A nanobody against a DUF1878 protein from Priestia

A glutamate wedged between an isoleucine and a valine was the most distinctive residue of this site, a negative charge on an otherwise largely hydrophobic stretch of helix. The target was a DUF1878 domain-containing protein from Priestia, possibly just one domain of it, and the binder was a nanobody. Every structure and outcome here came from prediction, with nothing measured at the bench.

Target sequence: MDEQLLKRLDLIEYRQELLFRNDNFSRFIFQNNITRQQEEEIKELLESLAERLENNVLISKNSYETKFYEICPQSKYLYHDAENIIKSLCEDGQYIEVFIALYGGDSLKHKDYIDKLIKNNAVI

Starting nanobody: QVQLVESGGGLAQAGGSLRLSCAASGRGASKYNMAWFRQPPGKEREFVAAGFFRVGETYYADSVKGRFTISRDNAKNTVYLQMNSLKPEDTAVYYCAAMRPGASFPPEQYAYWGQGTQVTVSS

Backbone model:
Amino acid sequence: MDEQLLKRLDLIEYRQELLFRNDNFSRFIFQNNITRQQEEEIKELLESLAERLENNVLISKNSYETKFYEICPQSKYLYHDAENIIKSLCEDGQYIEVFIALYGGDSLKHKDYIDKLIKNNAVI
Amino acid sequence: QVQLVESGGGLAQAGGSLRLSCAASGRGASKYNMAWFRQPPGKEREFVAAGFFRVGETYYADSVKGRFTISRDNAKNTVYLQMNSLKPEDTAVYYCAAMRPGASFPPEQYAYWGQGTQVTVSS
């Protein structure tokens, strides 16, 4: 059995799933060639950060980004992928508090972006 | 479950001030982030202010920036909206809302809502 062929078939099947889901996060995953395993690890990382916040444990941008680029080395040098993947989830209303904790105090640009997120997701 | 009770509404003159209170009670109420919304007469509910107090950040609608301040008294599980320099267009029913902690805002962006308190600003 050709192990590389099986891995390619799984990747193709996964990319079809992403196209079907068609949310902002899945489009980011698709565009950046993130694998199923990398997505799972990213989600586990984000859930752990959310859990730390719920328990009043500080989280940091540098720690998050280091772990993200360990999971996704293909993203390390371009396009601020660690920040952008959280934004893709935030635009669907997920992980907003995590984003604020990691990026919210850094610049006026981030503050303006967060203002728009809150307004867009404030509808019942 | 979490229950929210707004108070402090009433009649104010233009240029005046009011302070709204939102008392939160129930299991886990202290873990929620809090926001204020308002519904002007004949309009849809609109965002006013949000407090992400665990991370020390607050956010305001452009129409109220510099005039309104959201704050929290952790000992009382109470969130306040200090409303200064009131204008007739601030006339609305004001609601507080508890935002679920963690990752899952939509489709349950706000888990709990208060019943509202009327603010009327006359010229």

Numbering ran sequentially along each chain rather than by an antibody scheme. The glutamate was the target's Glu97, met by the binder's Asn33 and Arg54. Beside it, CDR2 covered the target's Ile100, Ile114 and Ile118, while framework residues and CDR3 reached toward the target's C-terminus. Each variant carried one binder mutation and was compared with the incumbent, the best design up to then.

The first variant changed Ala50 to Asp in CDR2, where the alanine had only grazed the target's Ile118. In summary, the prediction was a large setback. No reliable pose emerged, but a carboxylate beside an isoleucine would probably have shed water without finding a partner.

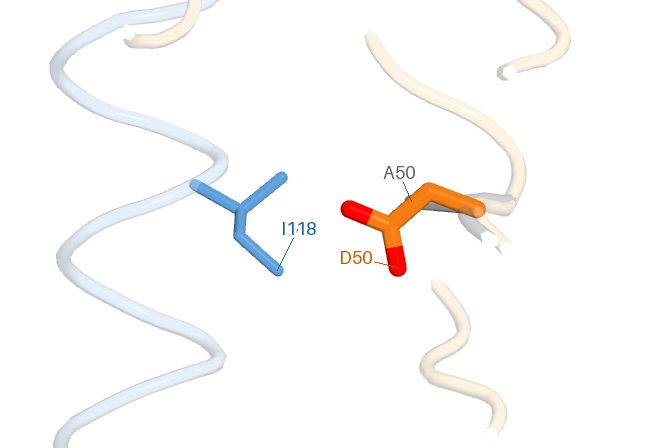
Ala50 to Asp near the target's Ile118, with the variant laid onto the earlier pose, the old side chain gray, the new one orange and target residues blue. Dashes in these pictures mark polar contacts in a single prediction; the text follows the consensus of the predictions, so the two can differ.

Next came Tyr59 to Trp, also in CDR2. The tyrosine had rested on the target's Ile100, Ile114 and Ile118. The computed verdict was an impaired binder. The complex could not be modelled with confidence; perhaps the broader indole did not fit where the phenol had lain.

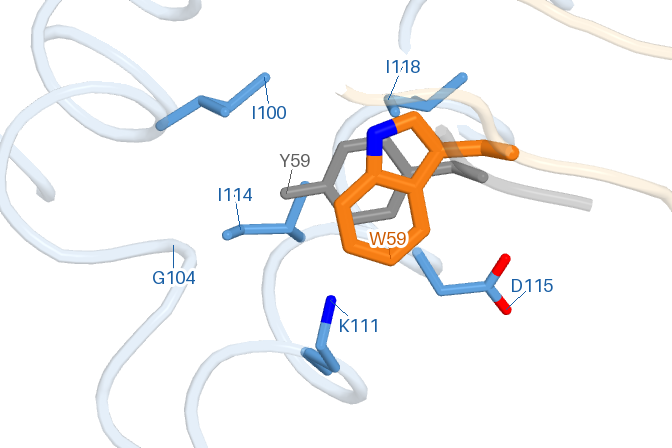
Tyr59 to Trp, with target residues including Ile100, Ile114 and Ile118.

In CDR1, Asn33 to Ala replaced an amide that had hydrogen-bonded to the target's Glu97. Predicted engagement fell below the incumbent's. There was no trustworthy pose to inspect, though a methyl group could not have supplied that bond, and the carboxylate may have been left short of a donor.

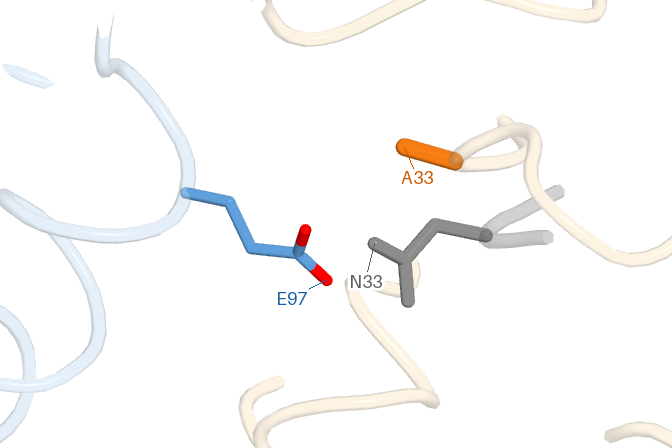
Asn33 to Ala beside the target's Glu97.

Phe105 to Ile altered a CDR3 residue that had packed against the target's Gly93 and Ile96 and made a backbone-to-backbone hydrogen bond with Gly93. If tested, this variant would be expected to come out level with the incumbent. The isoleucine only brushed Gly93, suggesting that the old contacts counted for little in this background. The starting design stayed.

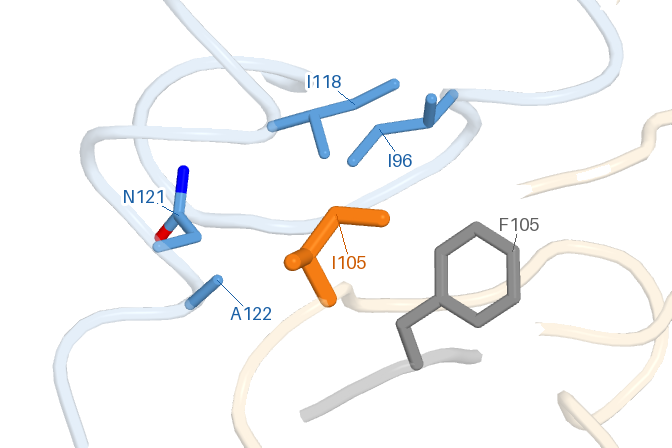
Phe105 to Ile, with the old binder laid onto the new pose and the target's Ile96, Ile118, Asn121 and Ala122.

Pro101 to Ala, also in CDR3, replaced a ring that had leaned on the target's Glu54. The mutation boosted predicted affinity and was carried forward. The alanine packed against the target's Ala50 and Glu54 and hydrogen-bonded to Glu54 through its backbone, while the binder's Lys31 also settled against that glutamate. Proline has no backbone NH, so the likely explanation was a newly available donor next to an acid.

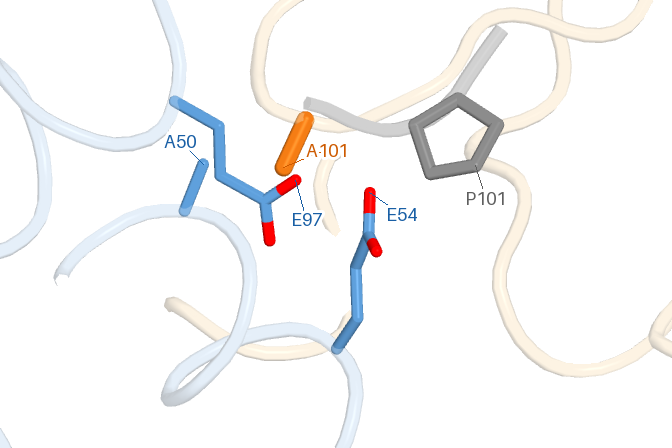
Pro101 to Ala, with the target's Ala50, Glu54 and Glu97.

On this new incumbent, Phe52 to Trp enlarged a CDR2 ring that had covered the target's Ile96, Glu97 and Ile100. The predicted binding call was a large loss. Tryptophan kept those neighbors and reached the target's Ile118, and the binder's Phe105 picked up Ile96, but Lys31 lost Glu54. The extra bulk may have nudged the binder out of register; broader contact did not mean a better fit.

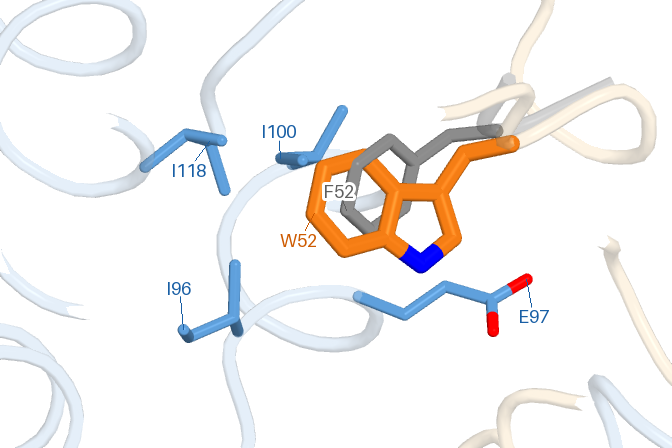
Phe52 to Trp among the target's Ile96, Glu97, Ile100 and Ile118.

Asn33 to Ala was then tried in the Ala101 background, where the asparagine still bonded to the target's Glu97. The modelled result amounted to a large setback. Again no dependable pose formed, consistent with that hydrogen bond mattering in both backgrounds.

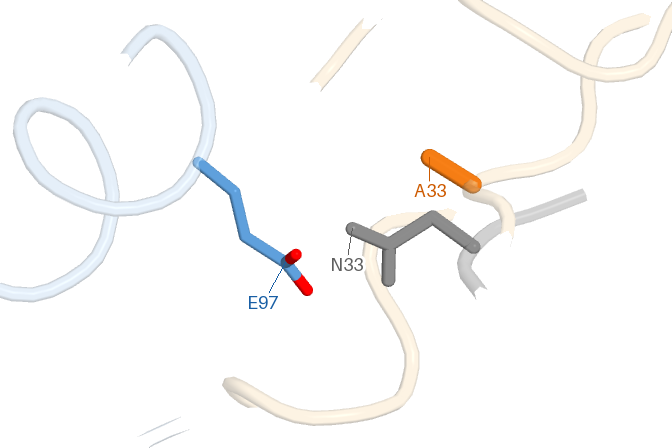
Asn33 to Ala in the Ala101 background, with the target's Glu97.

Gly102 to Phe put a ring on a CDR3 residue that had lightly touched the target's Ala50, Glu54 and Tyr95. The verdict from the prediction was a badly impaired binder. Its placement remained uncertain. The loop may have passed too close to the target for a side chain, or needed glycine's backbone freedom.

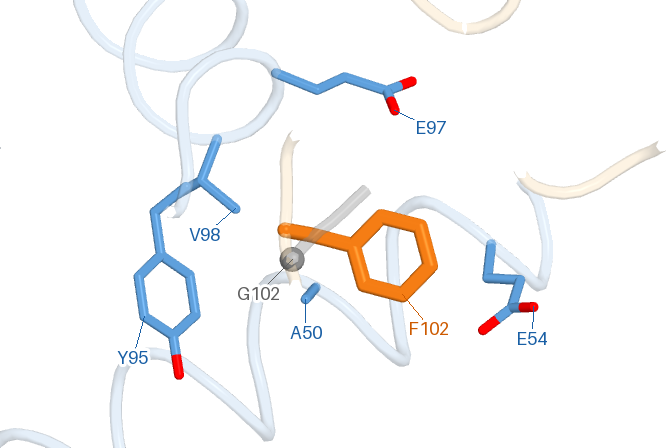
Gly102 to Phe, with target residues including Ala50, Glu54 and Tyr95.

Asn33 to Arg offered the target's Glu97 a positive charge in place of its neutral hydrogen-bond partner. Computed engagement dropped far below the incumbent's, and no convincing complex appeared. Taken with the alanine variants, this suggested that the position needed a donor of the right length, and that complementary charge could not make up for poor geometry.

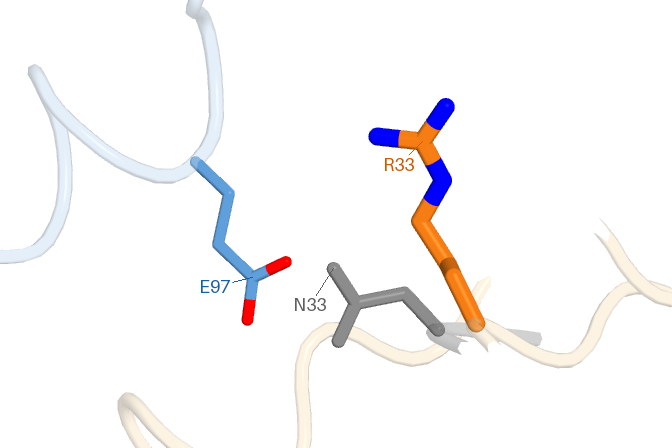
Asn33 to Arg beside the target's Glu97.

Tyr59 to Leu swapped out a ring that by now spanned the target's Ile100, Lys111, Ile114, Asp115 and Ile118. In an experiment, this variant would be expected to trail the incumbent. Leucine reached only Ile118, which the binder's Phe47 no longer touched, although Gly102 gained a backbone hydrogen bond with the target's Tyr95. With both tryptophan and leucine faring worse, tyrosine's particular size and flat shape seemed to suit this patch.

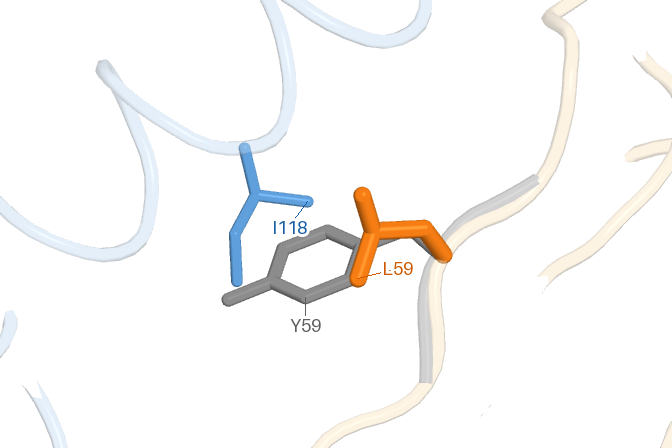
Tyr59 to Leu near the target's Ile118, with the old binder laid onto the new pose.

Pro106 to Arg changed a CDR3 residue that had no consistent target contact in the incumbent. The mutation raised predicted affinity, and this variant took over, carrying both Ala101 and Arg106. The arginine formed a salt bridge with the target's Asp92, hydrogen-bonded to its backbone and to Asn121, and packed against both residues. Its long reach and multiple donors probably recruited a polar edge that proline had left unused.

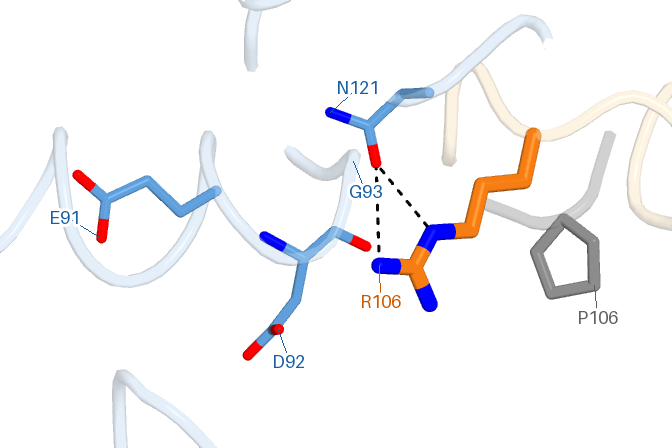
Pro106 to Arg, with the target's Glu91, Asp92, Gly93 and Asn121.

Ala29 to Phe, in CDR1, concerned a residue with no regular contact with the target. The computed call was a heavy loss of binding. Phenylalanine made no lasting contact either, yet the binder's Arg54 lost its packing on the target's Glu54, and the binder's Ala101 lost both its hydrogen bond to Glu54 and its contact with the target's Ala50. The effect looked indirect, perhaps passed on through rearranged loops.

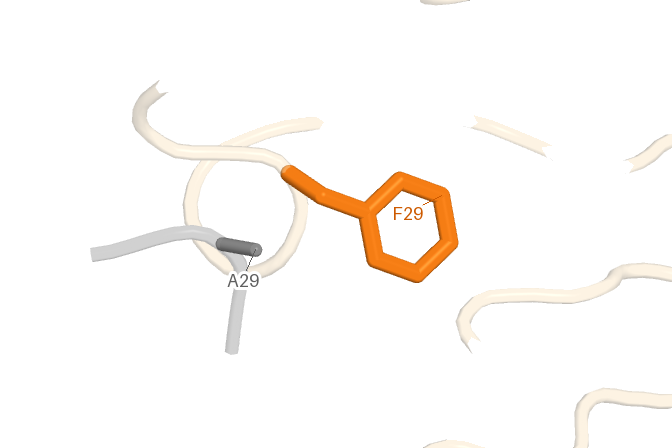
Ala29 to Phe, with no target residue close enough to draw.

Arg54 to Asn shortened a CDR2 side chain that had formed a salt bridge with the target's Glu97, hydrogen-bonded to the backbone of Leu53, and lain against Leu53 and Glu54. Overall, a major setback was predicted. Asparagine still touched Leu53 and hydrogen-bonded to Glu97, but the salt bridge and the bond to Leu53 were gone. Elsewhere, the binder's Phe52 traded the target's Ile118 for Ile96, Phe37 left the target's Ala122, and Ser104 bonded to the backbone of the target's Gly93. A short neutral amide apparently could not tie the neighboring helices together as arginine had.

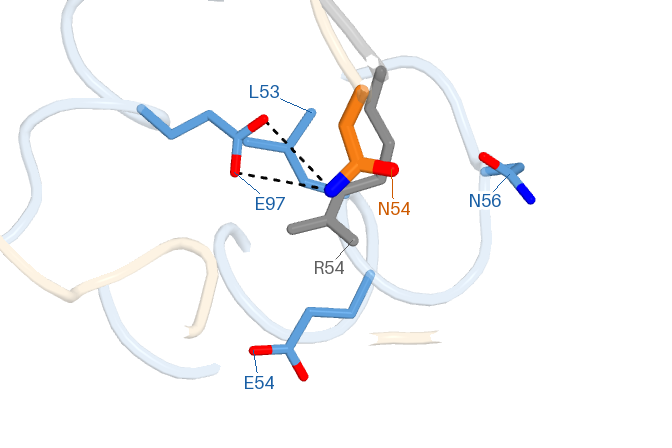
Arg54 to Asn, with the target's Leu53, Glu54, Asn56 and Glu97.

Gly102 to Val revisited the glycine that skimmed the target's Ala50, Glu54 and Tyr95. The modelled verdict was a weaker binder, even though valine packed against Ala50 and Glu54. As with phenylalanine, crowding or lost backbone flexibility could have been the cost.

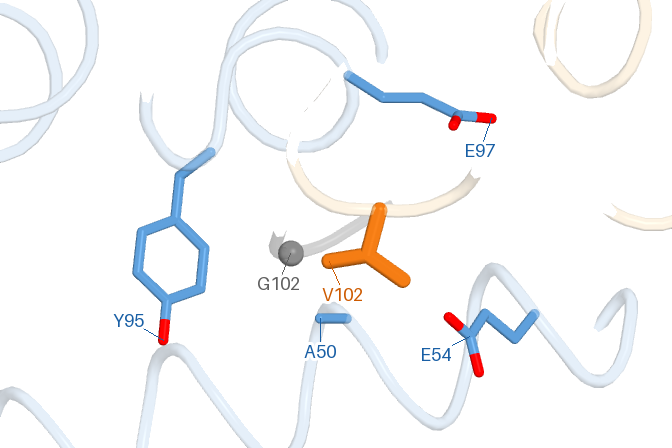
Gly102 to Val, with the target's Ala50, Glu54, Tyr95 and Glu97.

Met99 to Lys introduced a charge at a CDR3 position without persistent target contacts. Predicted engagement was greatly reduced relative to the incumbent. Lysine also stayed off the target, so the contacts did not explain the result; methionine may have supported the loop from within.

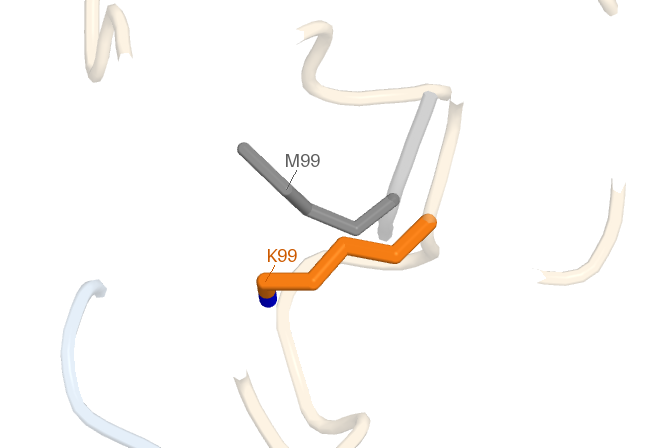
Met99 to Lys, with no target residue near enough to show.

Lys31 to Tyr replaced the CDR1 lysine that lay against the target's Glu54. Put to the test, this variant would be expected to finish far behind the incumbent. The prediction settled on no clear pose. A flexible, positive side chain plausibly suited that acidic neighbor better than a rigid, neutral ring.

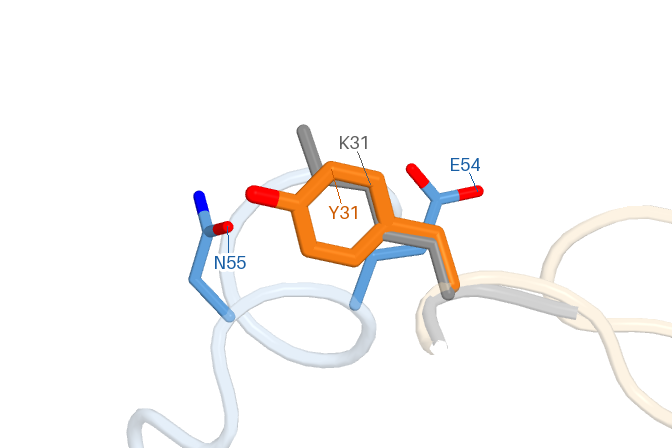
Lys31 to Tyr near the target's Glu54 and Asn55, with the variant laid onto the earlier pose.

Phe105 to Ile was repeated on the incumbent with Ala101 and Arg106. Here the phenylalanine kept its backbone bond to the target's Gly93 but rested on Ile118 and Ala122. The mutation severely compromised predicted affinity. The pose shifted, with isoleucine against the target's Ile118, Lys119, Asn121 and Ala122 and the Gly93 bond gone. The binder's Phe37 and Phe47 lost Ala122 and Arg54 lost its packing on Leu53, despite new contacts such as a salt bridge from Arg100 to the target's Glu47. Since the same swap had been neutral earlier, the ring had probably become important only in its new setting.

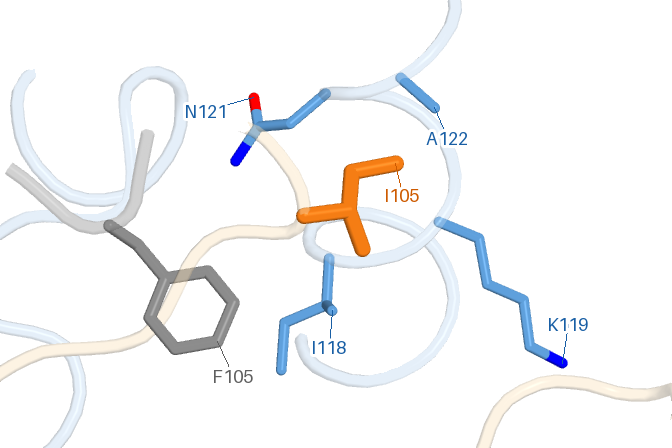
Phe105 to Ile, with the old binder laid onto the new pose and the target's Ile118, Lys119, Asn121 and Ala122.

Lys31 to His placed a smaller ring where lysine had packed on the target's Glu54. The binding prediction was a large loss. Histidine made only glancing contact with the target's Glu54 and Asn55, and the binder's Arg54 no longer packed on Leu53. Like tyrosine, it probably lacked the flexibility and dependable positive charge of lysine.

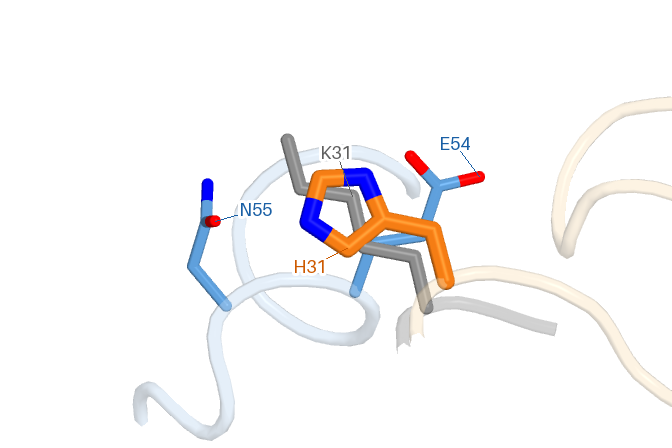
Lys31 to His beside the target's Glu54 and Asn55.

The best design overall carried Pro101 to Ala and Pro106 to Arg. It was predicted to bind far better than the starting nanobody, although confidence in its modelled interface was only moderate.

Final nanobody: QVQLVESGGGLAQAGGSLRLSCAASGRGASKYNMAWFRQPPGKEREFVAAGFFRVGETYYADSVKGRFTISRDNAKNTVYLQMNSLKPEDTAVYYCAAMRAGASFRPEQYAYWGQGTQVTVSS

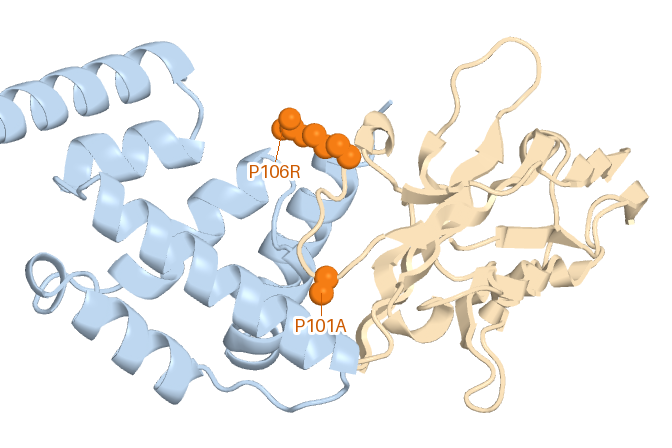
The whole final complex, with the target pale blue, the binder pale orange and the side chains that differ from the start as orange spheres.

The predictions favored a binder that met this target's acidic residues with well-placed donors and positive charges. That meant binder Asn33 and Arg54 at the target's Glu97, Lys31 and the free backbone NH of binder Ala101 at Glu54, and Arg106 between the target's Asp92 and Asn121. Over the hydrophobic surface formed by the target's Ile100, Ile114, Ile118 and Ala122, they favored aromatics of the existing size: Phe52, Tyr59 and, in the final background, Phe105. They argued against an acid at binder position 50, larger rings at 52 or 59, rings at 31, and replacing Gly102 with a bulkier residue. They also favored keeping the binder's Ala29 and Met99, where mutations were costly even without steady target contact.